# Side-chain swaps in a minibinder against a DUF2155 protein

The starting design is a 91-residue minibinder modelled against a DUF2155 domain-containing protein from Zetaproteobacteria. All structures and changes in binding described here are predictions, not measurements.

Target sequence: MKKLALFAVALLMLSACEQKQAEQIEWQLPLEAQEDPHGSQNLAVVPDWAVAIPGEAELVWLEKSTTKTIPSIVSLGTATQVNGWDVQLLGLATGLRVENSAFLNDENVHNPAAFVQISKDGDIHYRGWLYQNFPELFGMDNLEWKVWLKGITLRPAS

Starting binder sequence: QPLASVSDIEFTKEGILRVTLESGEILDLSPESEYVSKESYEQFIRLFKKNRISIKVYMRLVRQLLRAAGAEVKNDEILFLFVLQLREEIQ

In silico complex, binder last:
Amino acid sequence: MKKLALFAVALLMLSACEQKQAEQIEWQLPLEAQEDPHGSQNLAVVPDWAVAIPGEAELVWLEKSTTKTIPSIVSLGTATQVNGWDVQLLGLATGLRVENSAFLNDENVHNPAAFVQISKDGDIHYRGWLYQNFPELFGMDNLEWKVWLKGITLRPAS
Amino acid sequence: QPLASVSDIEFTKEGILRVTLESGEILDLSPESEYVSKESYEQFIRLFKKNRISIKVYMRLVRQLLRAAGAEVKNDEILFLFVLQLREEIQ
Repeated sequence: MKKLALFAVALLMLSACEQKQAEQIEWQLPLEAQEDPHGSQNLAVVPDWAVAIPGEAELVWLEKSTTKTIPSIVSLGTATQVNGWDVQLLGLATGLRVENSAFLNDENVHNPAAFVQISKDGDIHYRGWLYQNFPELFGMDNLEWKVWLKGITLRPAS
Repeated sequence: QPLASVSDIEFTKEGILRVTLESGEILDLSPESEYVSKESYEQFIRLFKKNRISIKVYMRLVRQLLRAAGAEVKNDEILFLFVLQLREEIQ
């Protein structure tokens, strides 16, 4: 009986056919869902060019227990304490984009962003970019506080 | 098969979605490409041009298209930035 040989030929034919077929996508667009991209601890390195763009960032703090929002301003290269949090503004971008896995600032792109580190009692709770036009993405969002970027202001007069 | 990591994505003026892998390999997605069916590519472009949808939906569309082509962007912030760039290029 040659059942084993016929079975092996059928398996090879099926495998060969499957490699060449273009993928048909069944789109998954439900509104329930998936959590926003991770806003968890980020130990990314601030780009050297971002440290060289002088200015300040306006942050907004939501205290979840009171639903109160509190603005704050942080200057580039400074550390300050806001609402009991240690905040550093480490870099700015006017047109943040990415190319070849590297962050770039592009003058032809409108994507204002601020690279911050937010810590308490020596523990880093957020280190990375905040995006002015997407305040719902990334940043510190814990049980008591949410923080986002309202805007950046380049080089103040002085 | 493990998914290949993406280093860059662009939409060319010829209407090709060019995916560059970290290996340096280029995957050109188009209605004629072998990676994704013509119908799925055209649906992607149509869905991606819709306004009034959240950035999360755009990210999901790109993630699904890339996975169909055997590729991925593991870092959500990088995927987000690619989506912003594509939104300007496809618009």

The binder's first two helices hold a target loop around I25 and W27. Its third helix lies across a largely hydrophobic surface formed by target V98, F103, Y131, F134, L137 and F138, and its first strand makes backbone hydrogen bonds with target N100 and S101. Each step swaps binder residues in the best design so far and is compared with that design.

## Step 1: V36Y and Q43E

Under V36Y and Q43E, the interface is predicted to become stronger. Binder Y36, in a loop, meets target I25 as valine does. In helix 1, E43 stays against target W27 but lacks the glutamine's hydrogen bond. Binder D8, S40 and Q64 gain hydrogen bonds elsewhere, so the benefit may be indirect. Both swaps are carried forward.

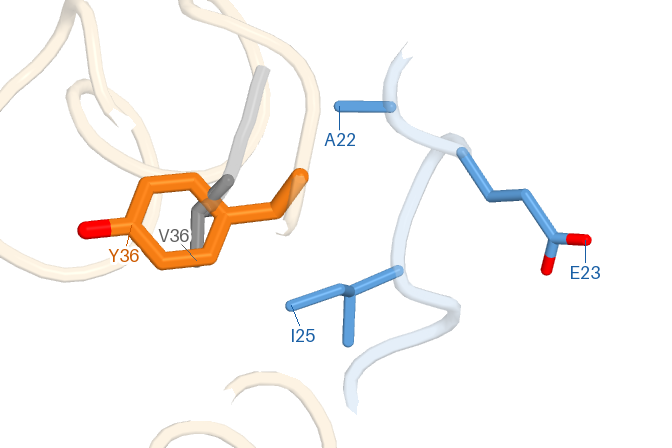
V36Y, with the old side chain in gray, the new one in orange and target A22, E23 and I25 in blue. Only one of the repeated predictions is pictured each time, with dashes for its possible hydrogen bonds; the text counts only contacts that most of the models share.

## Step 2: S7N and F80M

For the S7N and F80M variant, the computed strength of binding shrinks sharply. On the binder's strand, N7 keeps the backbone bond to target S101 and adds hydrogen bonds to N100 and S101. In helix 3, M80 retains the phenylalanine's neighbours, target Y131, F134, L137 and F138. The contacts show no obvious loss, though flexible methionine may fit this aromatic cluster less well than a ring. Neither swap is kept.

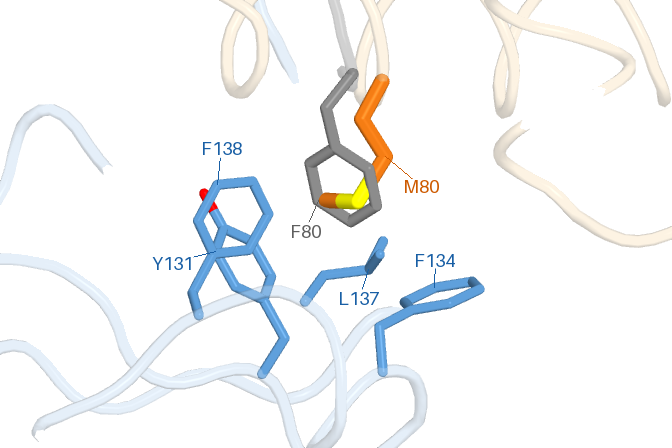
F80M beside target Y131, F134, L137 and F138.

## Step 3: S7T and L81Y

In silico, the affinity of the S7T and L81Y variant falls far below that of the best design so far, and it is dropped. Beforehand, binder S7 pairs with the backbone of target S101, while L81 in helix 3 nestles among target L96, R97, V98, F103 and Y131. The variant cannot be placed reliably, so its contacts are unknown. Tyrosine may be too large for the leucine's site.

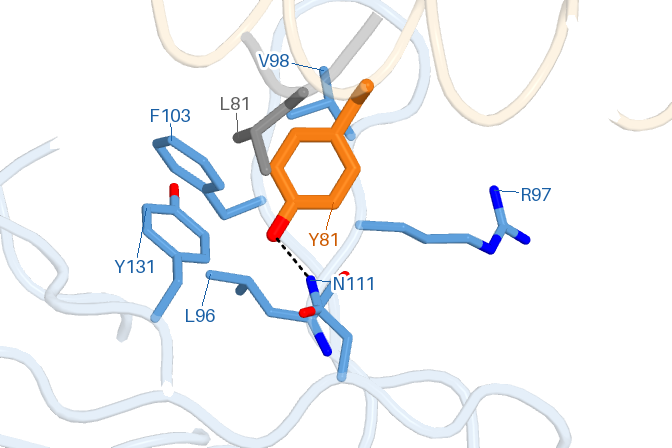
L81Y with target L96, R97, V98, F103 and Y131.

## Step 4: S40D and S54N

Together, S40D and S54N leave predicted affinity about unchanged and are not adopted. Binder S40 in helix 1 hydrogen-bonds to target I25 and W27, whereas D40 only grazes W27. Binder loop position 54 gives up a faint contact with target Q34. The binder shifts, and a new bond from its Q85 to the backbone of target V98 may offset the losses.

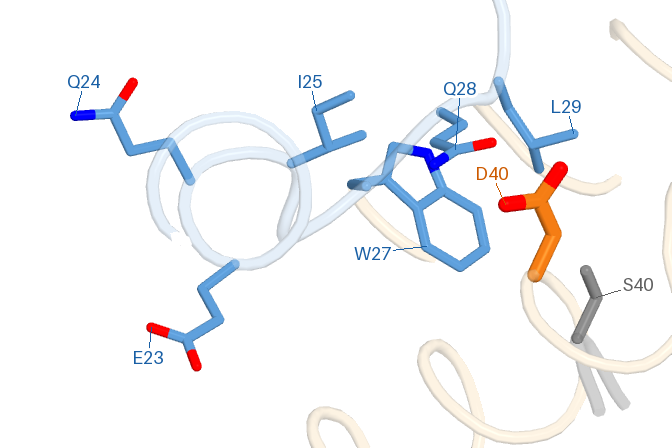
S40D near target Q24, I25 and W27.

## Step 5: E77Q and I78K

With E77Q and I78K, both in helix 3, the binder is expected to hold the target more tightly. Binder Q77 keeps the glutamate's hydrogen bond to target Y131 and adds bonds to Y126 and the W129 backbone. An amide can donate hydrogen bonds as well as accept them, which may suit this site. Binder K78 preserves the isoleucine's contacts with target V98 and F103 and also bonds to the S101 backbone. Either swap could be responsible, and both are carried forward.

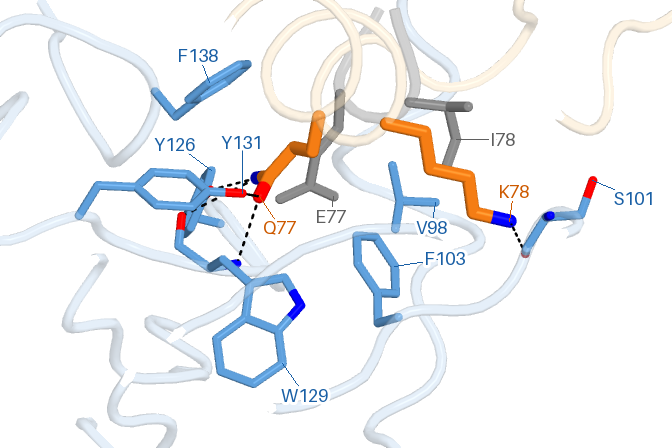
E77Q and I78K with target V98, S101, F103, Y126, W129 and Y131.

## Step 6: S40D and Y58Q

Under S40D and Y58Q, the modelled interface becomes neither stronger nor weaker. This time binder D40 keeps the serine's bond to the backbone of target I25 and also touches Q24. Binder position 58, in helix 2, has no lasting target contact with either side chain, which fits the neutral result. Neither swap is retained.

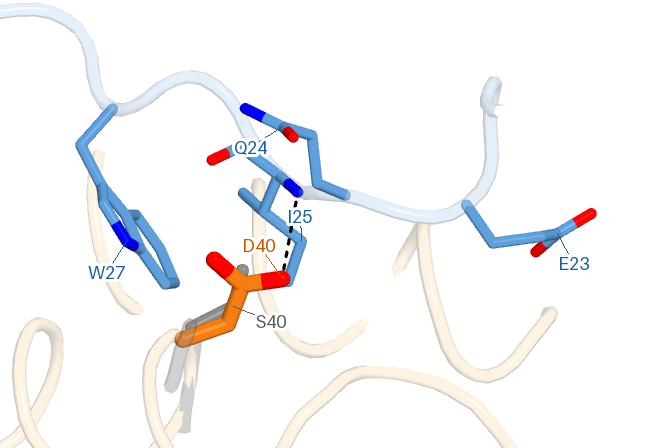
S40D with target E23, Q24, I25 and W27.

## Step 7: S54T and L61V

For the S54T and L61V variant, predicted binding strength stays at about the same level. In binder helix 2, L61 rests against target W27, while the shorter V61 only brushes A22 and I25. The binder repositions and loses other contacts with target E23 and I25. A backbone bond from binder T54 to target Q19 and a salt bridge from binder K50 to target E18 may compensate. The swaps are not kept.

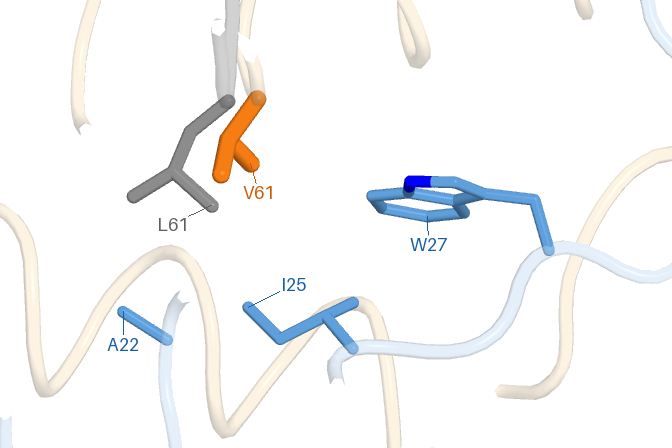
L61V near target A22, I25 and W27, with the old binder laid onto the new pose.

## Step 8: Q64H and Q85R

With Q64H and Q85R, computed affinity declines, and the pair is discarded. Binder Q64, in helix 2, hydrogen-bonds to the backbone of target E26 and Q28; H64 loses those bonds and leans on L29 as the pose moves. In helix 3, R85 keeps the bond to the target V98 backbone but brings positive charge close to target R97. Lost bonds and repulsion are both plausible causes.

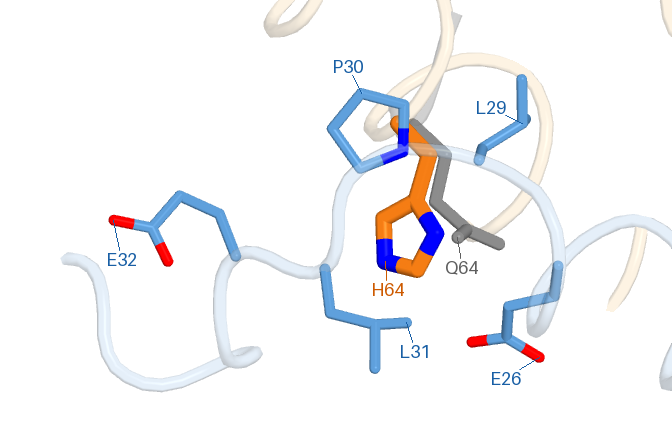
Q64H near target E26, L29 and P30, with the old binder laid onto the new pose.

## Step 9: L65W and Q77L

L65W and Q77L lower predicted affinity greatly and are not kept. Binder L65, in helix 2, normally lies against target W27, and Q77 bonds to target Y126, W129 and Y131. No trustworthy arrangement emerges for the variant, so any explanation is tentative: tryptophan may crowd the target loop, and a leucine side chain cannot form hydrogen bonds.

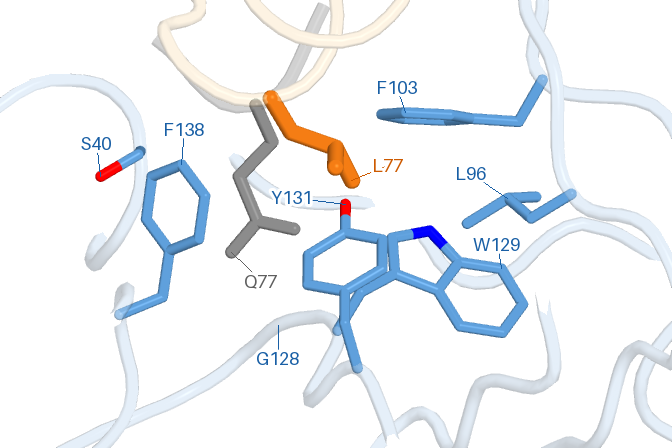
Q77L near target F103, W129, Y131 and F138, with the variant laid onto the earlier design's pose.

## Step 10: Y36I and Q77E

With Y36I and Q77E, the binder is expected to hold the target more loosely. Binder I36 still touches target I25. Restoring glutamate at binder position 77 keeps the bond to target Y131 but forfeits those to Y126 and W129. This suggests that the amide matters, although the accompanying swap prevents a clean assignment. Binder Y36 and Q77 stay.

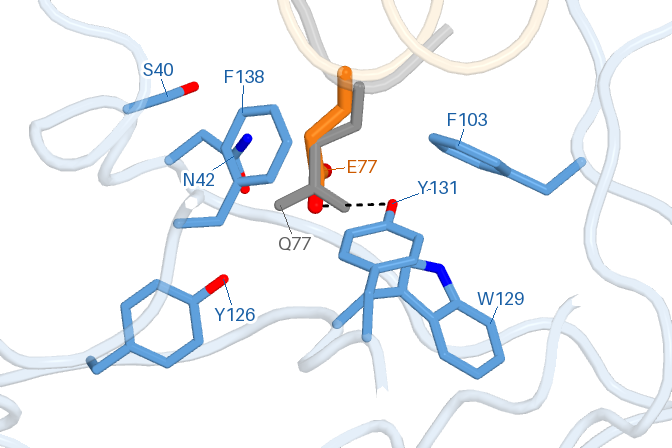
Q77E with target F103, Y126, W129, Y131 and F138.

## Step 11: L47Q and F82Q

Under L47Q and F82Q, the interface is predicted to remain about as strong. In binder helix 1, Q47 keeps contact with target L29 but loses W27. In helix 3, Q82 meets target V98 as phenylalanine does. Neither position appears to demand a hydrophobic side chain, but the swaps are not carried forward.

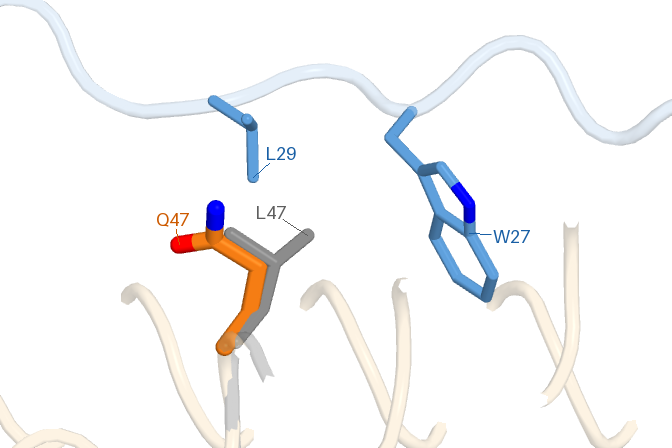
L47Q beside target W27 and L29.

## Step 12: K78S and L81F

For the K78S and L81F variant, modelled binding strength drops steeply. The short binder S78 loses the lysine's hold on target V98, S101 and F103. Binder F81 keeps the leucine's neighbours and adds target Y131, while binder S7 loses its backbone bonds to target N100 and S101. As with tyrosine in step 3, a ring at position 81 may be too bulky, though losing the lysine could also explain the result. Both swaps are dropped.

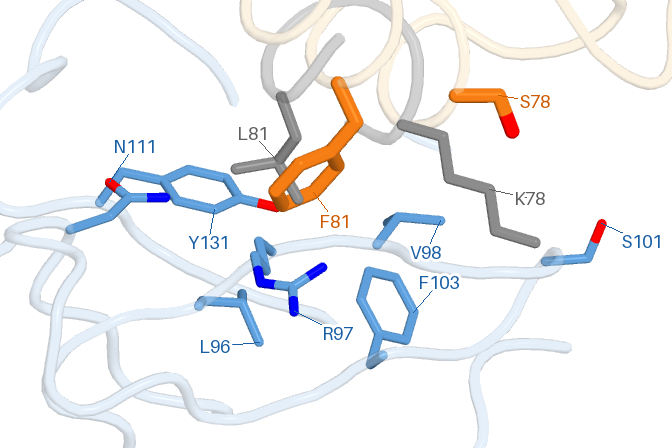
L81F and K78S with target L96, V98, S101, F103 and Y131.

## Step 13: S40E and Q77F

In silico, the S40E and Q77F variant's affinity declines relative to the best design so far. In a shifted pose, binder E40 leaves target I25 for F7 and W27. Binder F77 touches a wider patch of target and makes a backbone bond to Y131, but lacks the glutamine's bonds to target Y126 and W129. Broader contact apparently does not repay the losses, and neither swap is kept.

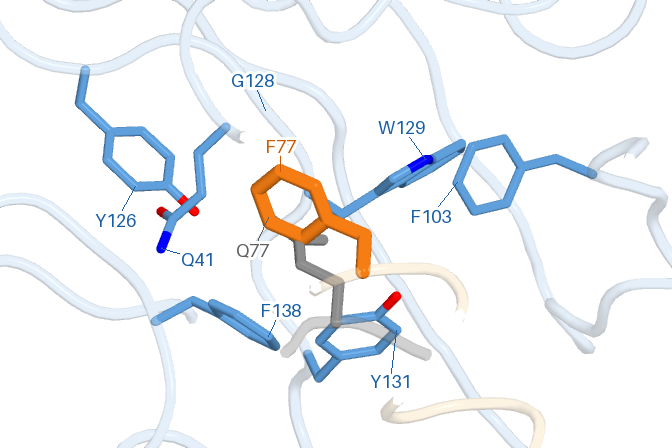
Q77F among target Q41, F103, Y126, W129, Y131 and F138.

## Step 14: S40T and F80M

S40T and F80M lower computed affinity and are set aside. The binder moves, its T40 loses the serine's bond to target I25, and its M80 remains against target Y131, F134 and F138 but no longer reaches L137. Both variants carrying F80M have fared worse, which points toward a preference for phenylalanine without isolating it.

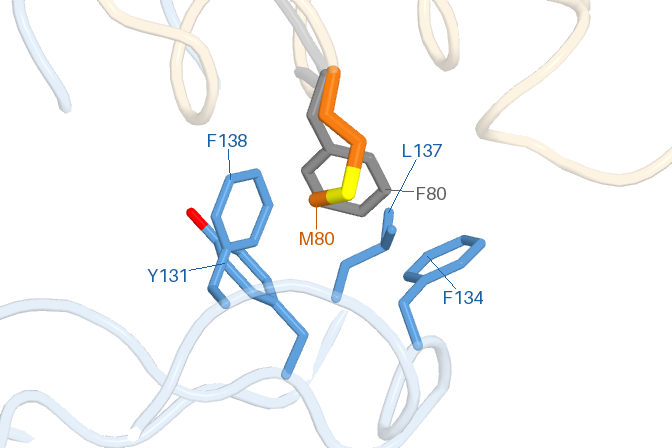
F80M near target Y131, F134, L137 and F138, with the old binder laid onto the new pose.

## Step 15: I55D and Q77L

With I55D and Q77L, the binder is predicted to hold the target far more loosely. In binder helix 2, D55 replaces a hydrophobic contact with a carboxylate against target F134 and L137, close to the similarly charged E136. Binder L77 sits among the target's aromatic rings with a backbone bond to Y131, but loses the bonds to Y126 and W129. Both changes plausibly carry a cost, and neither is retained.

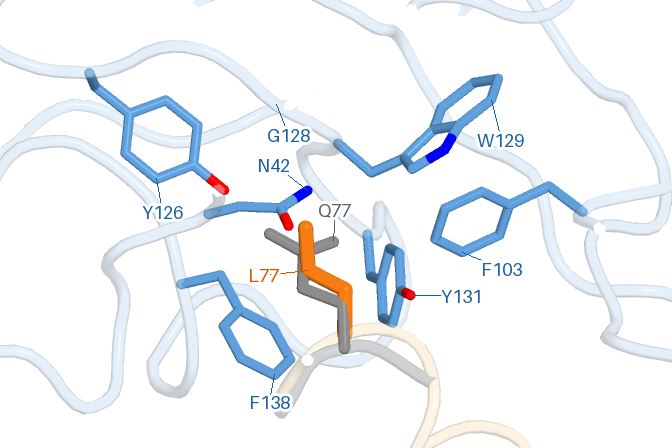
Q77L with target F103, Y126, G128, W129, Y131 and F138.

## Step 16: Y36L and Q64R

Under Y36L and Q64R, the modelled interface is neither stronger nor weaker. Binder L36 maintains contact with target I25. Binder R64 lets go of target Q28 but, unlike histidine in step 8, preserves the E26 backbone bond and the W27 contact, which may be enough. The swaps are not adopted.

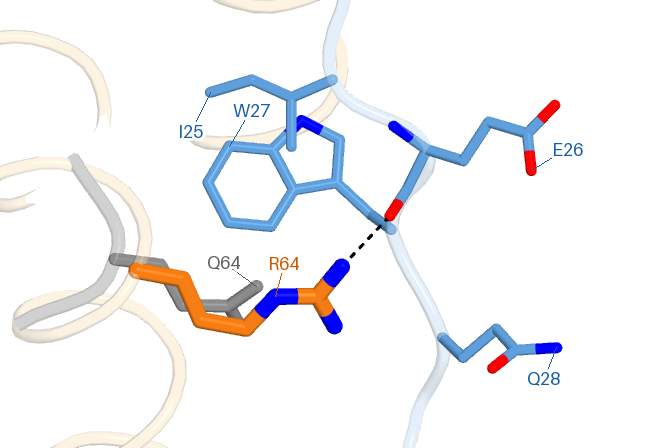
Q64R beside target I25, E26, W27 and Q28.

## The resulting design and what the target favors

The best design overall comes from step 5 and carries V36Y, Q43E, E77Q and I78K. It is predicted to bind far better than the start, and its interface is modelled with confidence.

Final binder sequence: QPLASVSDIEFTKEGILRVTLESGEILDLSPESEYYSKESYEEFIRLFKKNRISIKVYMRLVRQLLRAAGAEVKNDQKLFLFVLQLREEIQ

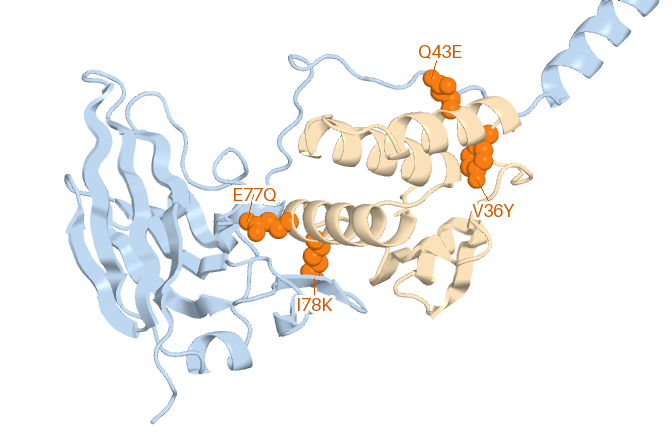
The final complex, with the target in pale blue, the binder in pale orange and the side chains that differ from the start as orange spheres.

Because the swaps come in pairs, preferences at single positions are inferences. Along binder helix 3, the predictions favor hydrophobic side chains accompanied by hydrogen bonding: phenylalanine at 80 in the target's aromatic cluster, leucine at 81 against target V98 and F103, glutamine at 77 bonding to target Y126, W129 and Y131, and lysine at 78 reaching the target S101 backbone. Nearby, they favor a hydrophobic residue at binder 55 and intact backbone pairing at binder S7.

On the target's I25 and W27 loop, the predictions favor binder Y36 and E43 as a pair, with a side chain at 64 that can bond to the target E26 backbone. There is latitude here, since variants with leucine at binder 36, aspartate at 40, glutamine at 47, valine at 61 or arginine at 64 hold level. The predictions disfavor binders with rings at 81, methionine at 80, serine at 78, glutamate or hydrophobic residues at 77, or like charges placed beside target E136 and R97.